# A nanobody against a Halegenticoccus DUF7344 protein

The target, a DUF7344 domain-containing protein from Halegenticoccus (possibly just one domain of it): MAAENSELSGRDEVNDVSELLSNPRRQYVVEALDASDGDSVELAALVDDVRELEAADSGGVTDDRTAVALELHHVHLPKLADIGVATYDADRKRVTPDRTRVADLLRAAKEAYRLLSSDA

The starting nanobody: EVQLQASGGGFVQPGGSLRLSCAASGSTSSIQYIGWFRQAPGKEREFVSAIRSDVSSSSYYADSVKGRFTISRDNSKNTVYLQMNSLRAEDTATYYCAPLNYNDDSDFYDYWGQGTQVTVSS

Here is the predicted structure of the unmutated complex.
């Protein structure tokens, strides 16, 4: 059972990395979750962290807090939950990351970026 | 107080188009976003699209509708439109528009108006 899941999960990991890389804000969400402490993260804190990361990369330009919150709540957190990176309690507005999955996904994304940008 | 009314639904064949309207009565100055949501029988209500109420008119879309739906706003009227192209059977739902304001203590979806039915069937 575990060995068969490992072989099939290789293709699932490629799909998960592709899904992550397809949206810059979703990448920032995963980065913010990786850097966070504790068992869970409030949506409000995650929104602020994502806005800070975006501003750093764009010279201080980012969407307002409400726009970021709307997109995280309705799009990115549900998507990340679908791929097993976190669970999202929408009523409480709390995210519980799977920290092993988060770290694994970021590592895989960095490897994909390295291969695209240079001869590895 | 603001009231939002969705209209423009109907019956359409797969691949067809419809344009929905969300008309506001009253002042929209306290509204950050106007959003479209939909709900099919037996399913949870889901986000479709949102547009800022100010001059920036920044817009957002659910992945399932990107490239097919376009949200827009008439600056001279209190009306937001949802242009739905390349419609599919899974787009069949009651569509609602609602004001979206965010703060730490409030729900996103407190003020639902009447919906408009979109039915995509051959």
């Amino acid at each position: 059972m575990a060995a068969e899941n490992s072989e099939l999960s290789g293709r699932d990991e490629v799909n998960d990395v592709s899904e992550l890389l397809s949206n810059p804000r979703r990448q920032y969400v995963v980065e913010a979750l990786d850097a966070s402490d504790g068992d869970s993260v409030e949506l409000a804190a995650l929104v602020d962290d994502v806005r800070e990361l975006e501003a750093a990369d764009s010279g201080g330009v980012t969407d307002d807090r409400t726009a970021v919150a709307l997109e995280l709540h309705h799009v990115h957190l549900p998507k990340l939950a679908d791929i097993g990176v976190a669970t999202y309690d929408a009523d409480r507005k709390r995210v519980t990351p799977d920290r092993t999955r988060v770290a694994d996904l970021l590592r895989a994304a960095k490897e994909a970026y390295r291969l695209l940008s240079s001869d590895a | 107080e603001v009231q939002l009314q969705a209209s423009g639904g109907g019956f359409v064949q797969p691949g067809g188009s419809l344009r929905l309207s969300c008309a506001a009565s009253g002042s929209t100055s306290s509204i950050q976003y106007i959003g479209w949501f939909r709900q099919a029988p037996g399913k949870e209500r889901e986000f479709v699209s949102a547009i800022r109420s100010d001059v920036s008119s920044s817009s957002y879309y659910a992945d399932s509708v990107k490239g097919r739906f376009t949200i827009s706003r008439d600056n001279s009227k209190n009306t937001v439109y949802l242009q739905m192209n390349s419609l599919r059977a899974e787009d069949t739902a009651t569509y609602y528009c609602a004001p979206l304001n965010y703060n730490d203590d409030s729900d996103f979806y407190d003020y639902w108006g009447q919906g408009t039915q979109v039915t995509v069937s051959s």

The site lay mainly along a target helix presenting Thr66, Ala67, Ala69, Leu70, His73 and His74, with charged Asp64, Arg65 and Lys93 nearby. The nanobody met it with its three CDR loops and with framework residues Phe37, Phe47 and Tyr60. Numbering runs sequentially along each chain, without an antibody scheme.

All structures and changes in binding here were computed, not measured. Each variant was built on, and compared with, the best design so far, called the baseline. Mutations always refer to the nanobody.

## CDR1 and CDR3 along the helix

S106L replaced a CDR3 serine that had a backbone hydrogen bond with the target's Lys93. Predicted binding was about the same, so the baseline stayed. The variant could not be placed reliably on the target, leaving the leucine's contacts unknown.

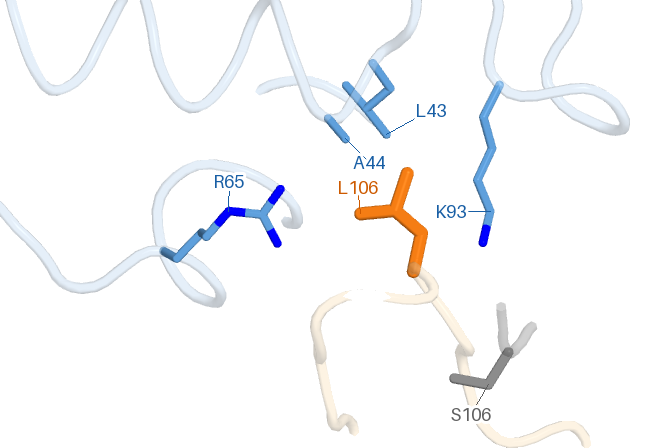
S106L overlaid on the earlier pose near target Leu43, Ala44, Arg65 and Lys93, with the old side chain gray, the new one orange and target residues blue. Dashes in these pictures mark polar contacts in a single prediction; some don't hold up in repeat predictions, and the text doesn't count them.

Q32M+Y102A+Y109L changed three contacts. Gln32 had hydrogen-bonded to the target's Thr66, Tyr102 had rested on Thr66 and Ala69, and Tyr109 had hydrogen-bonded to His74. The variant was predicted to bind worse, and its pose was uncertain. Losing two rings and the polar side-chain groups may have cost it, but the mutations cannot be separated.

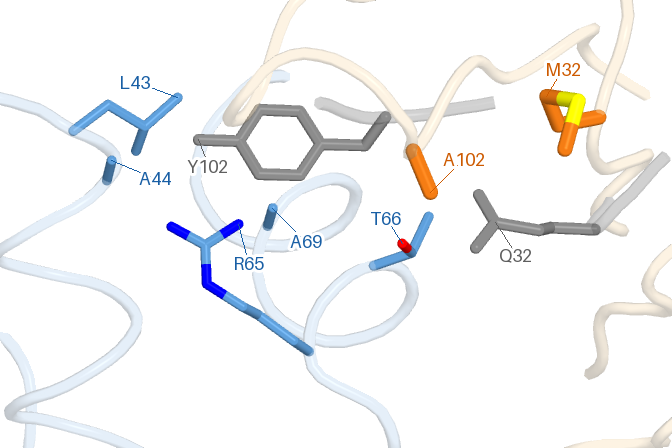
Y102A and Q32M with target Leu43, Ala44, Arg65, Thr66 and Ala69.

In Y33L+F108T, the old Tyr33 had covered the target's Thr66, Ala67 and Leu70, while Phe108 had touched Leu70, His73 and Lys93. Binding was predicted to be weaker. No dependable pose emerged, though smaller side chains would plausibly leave Leu70 less well covered.

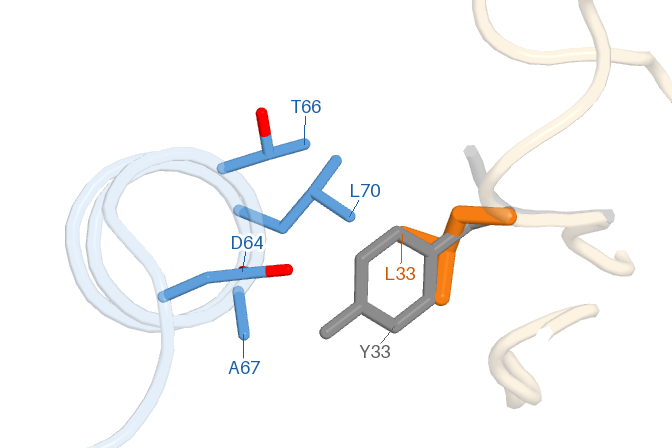
Y33L overlaid on the earlier pose, with target Asp64, Thr66, Ala67 and Leu70.

Q32L+Y33S+S53I altered both CDR1 residues that lay against the target's Thr66, along with a CDR2 serine that had no steady contact. This combination was predicted to bind worse. Its placement was unresolved, but leucine lacks glutamine's hydrogen-bonding amide, and serine offers little of tyrosine's surface.

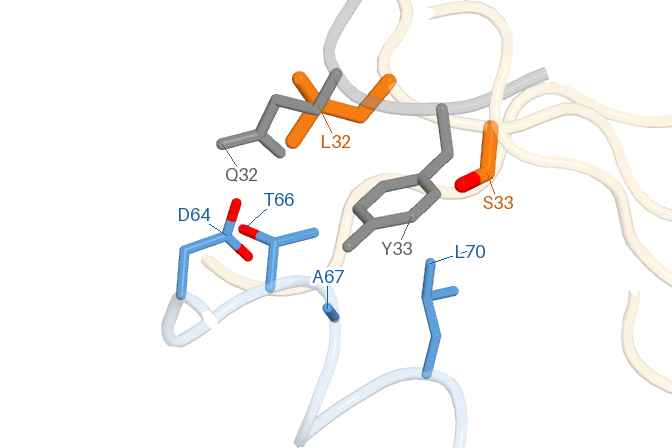
Y33S and Q32L with target Asp64, Thr66, Ala67 and Leu70.

Y33I+R52G exchanged the ring over the target's Thr66, Ala67 and Leu70, and the arginine that formed a salt bridge with Asp64. The prediction was for weaker binding, without a trustworthy pose. Glycine cannot make that bridge and isoleucine is no flat ring, so either could have contributed.

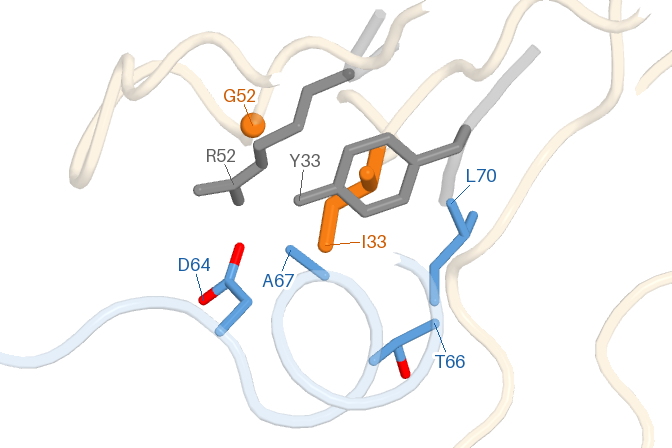
Y33I and R52G with target Asp64, Thr66, Ala67 and Leu70.

Y102W+S106L changed the CDR3 tyrosine on the target's Thr66 and Ala69 and the serine beside Lys93. The pair was predicted to bind about as well as the baseline, which was kept. With the pose unsettled, there was no evidence that the added bulk found anything to grip.

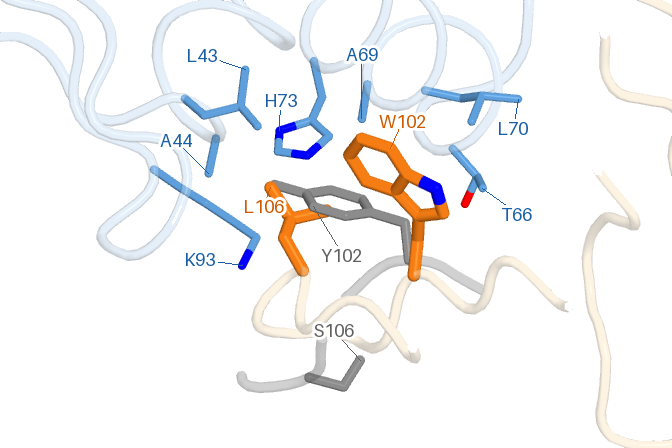
Y102W and S106L with target Leu43, Ala44, Thr66, Ala69, Leu70, His73 and Lys93.

Y33K+L100W replaced two residues that both touched the target's Leu70. The variant was predicted to bind more weakly and had no reliable pose. Lysine would bring a charge to a largely nonpolar patch, and tryptophan might crowd it.

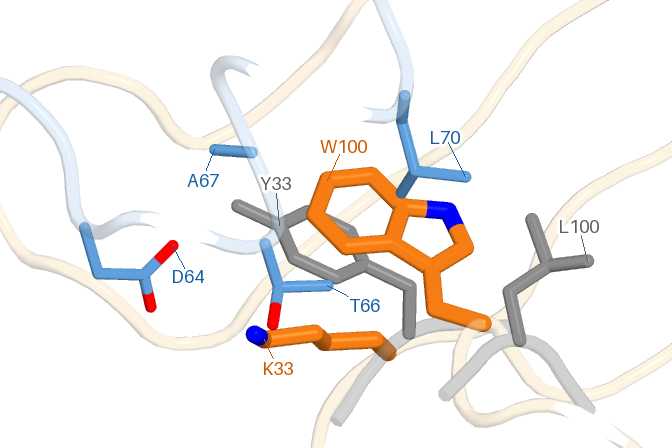
Y33K and L100W overlaid on the earlier pose, with target Asp64, Thr66, Ala67 and Leu70.

Q32L+Y33S revisited the CDR1 pair on the target's Thr66, this time leaving Ser53 alone. It was predicted to bind worse, again with an uncertain pose. The earlier loss therefore did not require S53I, as the CDR1 changes sufficed.

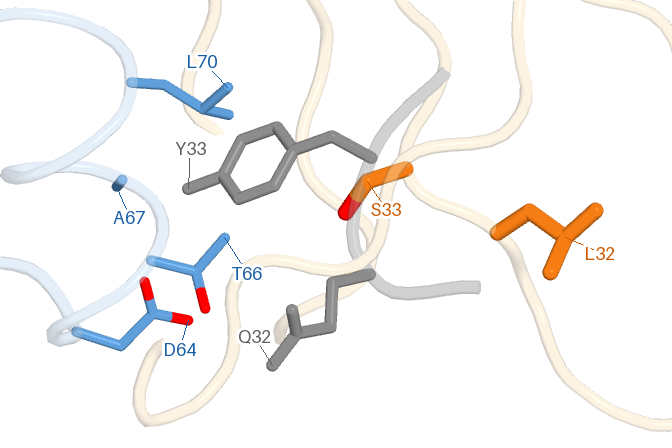
Y33S and Q32L overlaid on the earlier pose, with target Asp64, Thr66, Ala67 and Leu70.

Y33F+N101Y+Y102I changed the tyrosine over the target's Thr66, Ala67 and Leu70, an asparagine with no steady contact, and the tyrosine on Thr66 and Ala69. This variant was predicted to bind better and became the baseline. Phe33 kept the old ring's partners, Tyr101 made no steady contact, and Ile102 only grazed Thr66, Ala69 and Leu70. The nanobody's Ala50 gained contact with Leu70, while Leu100 largely lost it and Phe108 left Lys93. Keeping a ring at 33 without its hydroxyl may suit this nonpolar patch, but the contacts do not clearly explain the gain or single out a mutation.

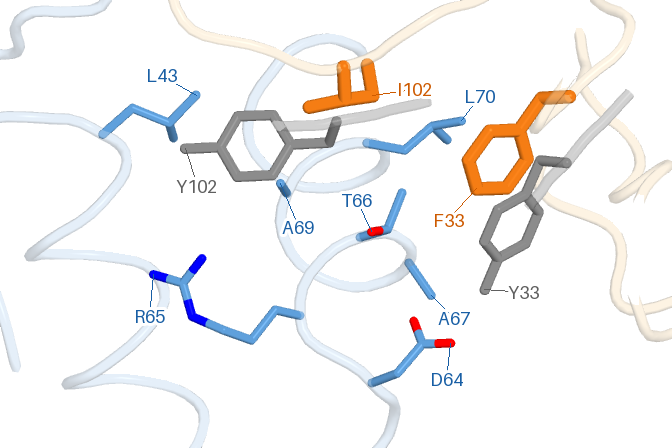
Y33F and Y102I with target Leu43, Asp64, Arg65, Thr66, Ala67, Ala69 and Leu70.

## CDR3 from Arg65 to His74

S106L was then made on this baseline, where Ser106 only brushed the target's Lys93. It was predicted to bind more tightly and was carried forward. Leu106 nestled against the target's Ala44, Val47, Arg65 and Ala69. The nanobody's Asp104 gained a backbone hydrogen bond with Arg65, and Phe108 reached Ala69 and Lys93. Leucine probably filled a hydrophobic hollow that serine could not. Since the same mutation had been neutral in the starting design, its benefit apparently depended on the preceding changes.

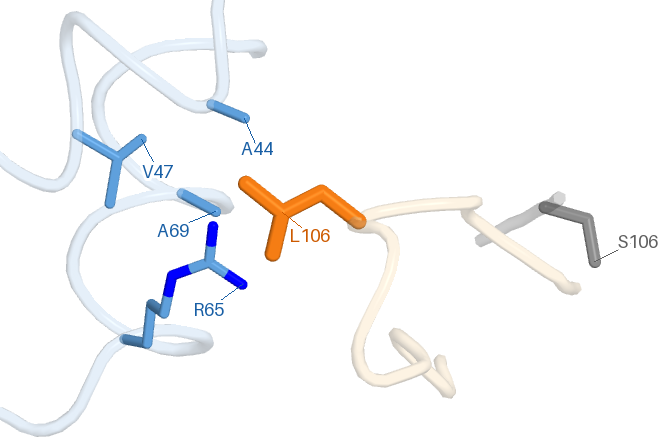
S106L, with the old binder overlaid on the new pose, near target Ala44, Val47, Arg65 and Ala69.

L100I+D110I changed a leucine now only just reaching the target's Leu70 and an aspartate with no steady contact. Better binding was predicted, and both mutations joined the baseline. Ile100 sat against Leu70, while Ile110 skimmed His74. Isoleucine's earlier branch point may fit position 100 better, though removing the charge at 110 could also have helped.

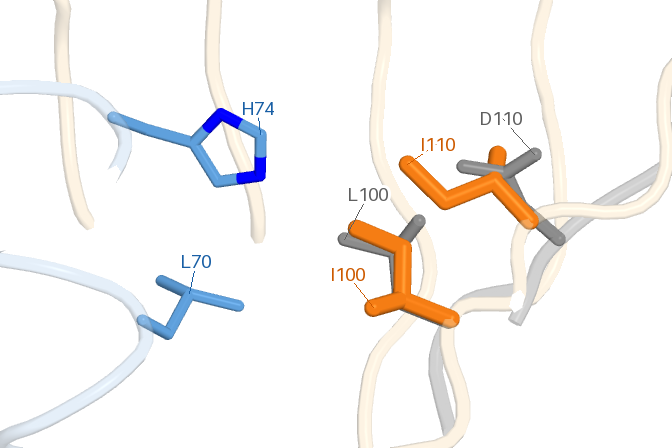
L100I and D110I with target Leu70 and His74.

I102V+D104N+L106I made three conservative swaps. Ile102 by now lay on the target's Thr66 and Leu70, Asp104 had its backbone hydrogen bond with Arg65, and Leu106 contacted Ala44, Val47, Arg65 and Ala69. The variant was predicted to bind far worse. Val102 kept only Thr66, Asn104 hardly met Arg65, and Ile106 kept only Ala44 and Ala69. Although the nanobody's Asp105 picked up Arg65, its Phe33, Ala50 and Phe108 each lost a contact. Small changes in length, branching and charge seem together to have loosened a close fit.

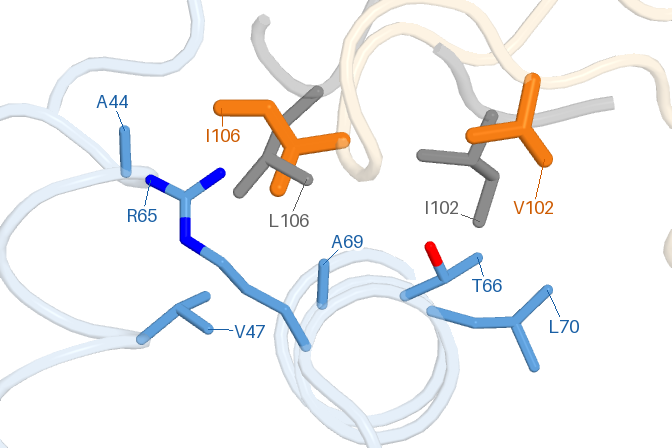
L106I and I102V with target Ala44, Val47, Arg65, Thr66, Ala69 and Leu70.

R52T+L106N replaced the arginine paired with the target's Asp64 and the leucine in the hollow by Ala44 and Val47. Predicted binding was much weaker, and no pose could be trusted. Threonine cannot form a salt bridge, and polar asparagine likely suits the hollow poorly.

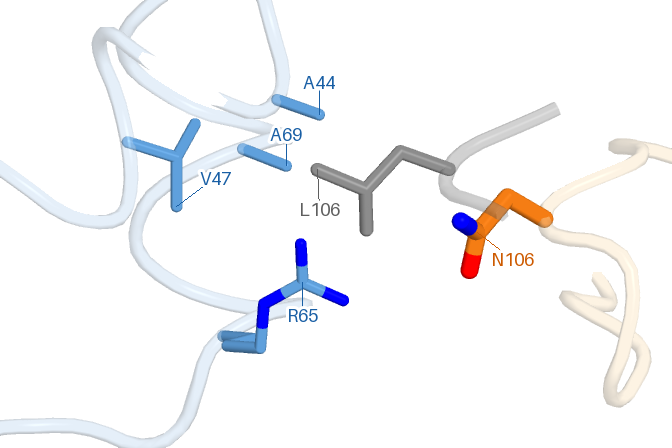
L106N overlaid on the earlier pose, with target Ala44, Val47, Arg65 and Ala69.

## The side chains around Leu70 and His73

R52S+I100F+F108V changed the partner of the target's Asp64, the isoleucine on Leu70, and the ring spanning Ala69, Leu70, His73 and Lys93. It was predicted to bind far more weakly. Ser52 had no steady contact and Val108 retained only His73, while Phe100 touched Leu70 and His74. The nanobody's Ile102 gained Ala69 and its Asp107 formed a salt bridge with Lys93, but Phe33 lost Ala67 and Ala50 lost Leu70. The new contacts apparently could not repay those given up.

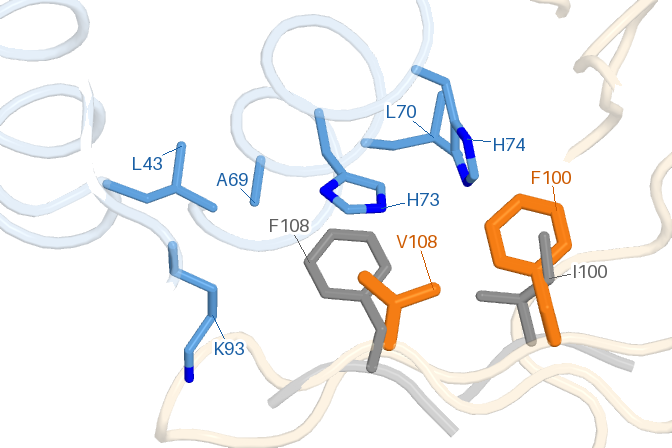
F108V and I100F with target Leu43, Ala69, Leu70, His73, His74 and Lys93.

F33Q+F108Y altered the ring on the target's Thr66, Ala67 and Leu70 and the ring between Ala69 and Lys93. Much worse binding was predicted. Gln33 made no steady contact. Tyr108 still touched Leu70 and His73 and hydrogen-bonded to the backbone of Ala69 and Leu70. The nanobody's Asp107 again paired with Lys93, but Ala50 lost Leu70 and Leu106 lost Val47. Added polar bonds seem to have been a poor trade for nonpolar contact, though neither mutation can be blamed alone.

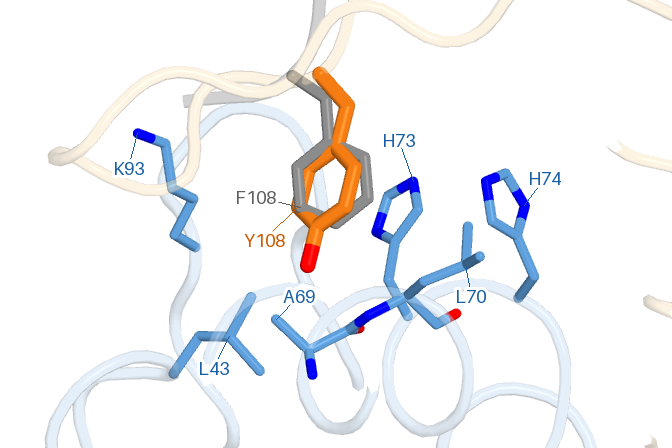
F108Y with target Leu43, Ala69, Leu70, His73, His74 and Lys93.

A50F enlarged a small CDR2 residue touching the target's Leu70. The variant was predicted to bind worse. Phe50 reached both Leu70 and Glu71, but the nanobody's Tyr60 lost the contact it had by then made with Leu70. The ring probably crowded its neighbor out of an already occupied space.

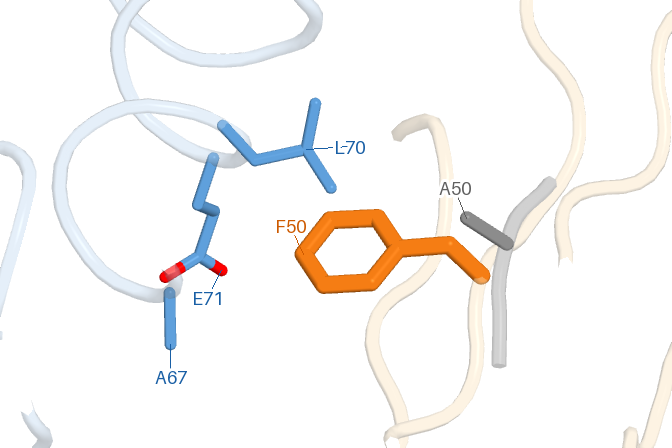
A50F with target Ala67, Leu70 and Glu71.

A50L+I100L+F108Y changed three residues that all contacted the target's Leu70. Together they were predicted to bind far worse, with no dependable pose. Extra bulk at 50, different branching at 100 and a hydroxyl at 108 could each have disturbed the fit.

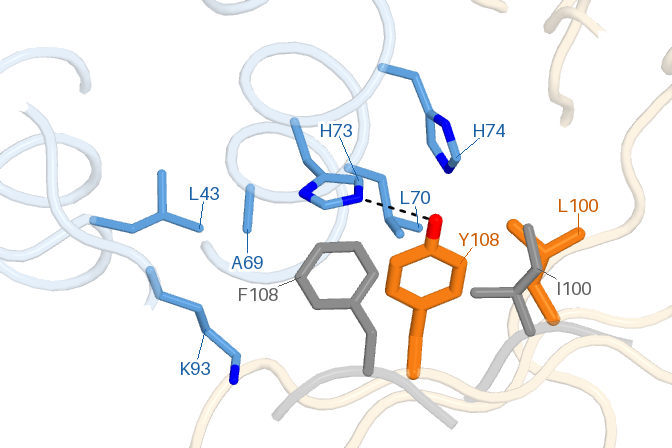
F108Y and I100L with target Leu43, Ala69, Leu70, His73, His74 and Lys93.

F108N changed only the ring against the target's Ala69, Leu70, His73 and Lys93. It was predicted to bind much more weakly. Asn108 made no steady contact, the nanobody's Asp104 lost its hydrogen bond with Arg65, and Leu106 slipped off Ala44 and Val47. This suggests that Phe108 both grips the target and holds the neighboring stretch of CDR3 in place.

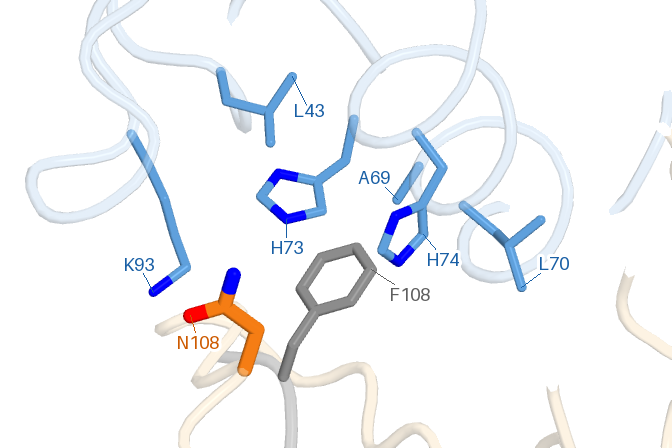
F108N with target Leu43, Ala69, Leu70, His73, His74 and Lys93.

## The whole interface

The best design carried Y33F+L100I+N101Y+Y102I+S106L+D110I. It was predicted to bind far better than the start, and its interface was modelled with confidence.

Its sequence: EVQLQASGGGFVQPGGSLRLSCAASGSTSSIQFIGWFRQAPGKEREFVSAIRSDVSSSSYYADSVKGRFTISRDNSKNTVYLQMNSLRAEDTATYYCAPIYINDDLDFYIYWGQGTQVTVSS

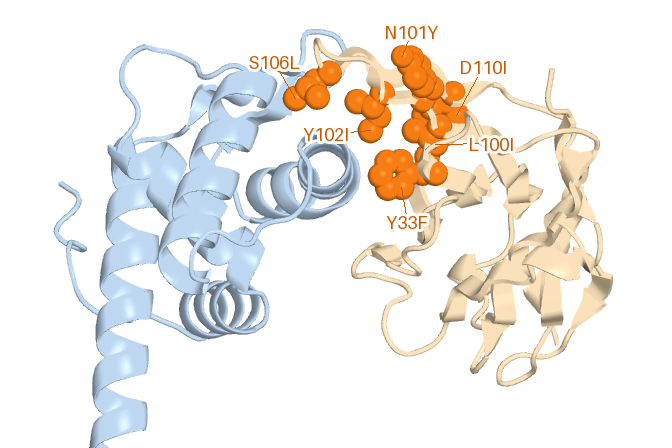
The final complex, with the target pale blue, the nanobody pale orange and side chains that differ from the start as orange spheres.

The predictions favor a closely fitted hydrophobic surface around the target's Leu70, supplied by the nanobody's Phe33, Ala50, Tyr60, Ile100, Ile102 and Phe108. They favor phenylalanine at 108, a small residue at 50, and leucine at 106 to reach the hollow by the target's Ala44 and Val47. An aromatic ring at 33 and isoleucines at 100 and 102 also look suitable, although these positions were only changed in combination.

At the edge, the predictions support keeping the nanobody's Arg52 opposite the target's Asp64, and its Asp104 beside Arg65, with the same caveat. Framework Phe37 and Phe47 covered the target's His74, and framework Asp63 paired with Arg26 despite lying near like-charged Glu19, but none was varied.

The changes to avoid, by these predictions, are small or polar replacements for the rings at 33 and 108, extra bulk at 50, and new polar bonds bought at the expense of the nonpolar fit around the target's Leu70.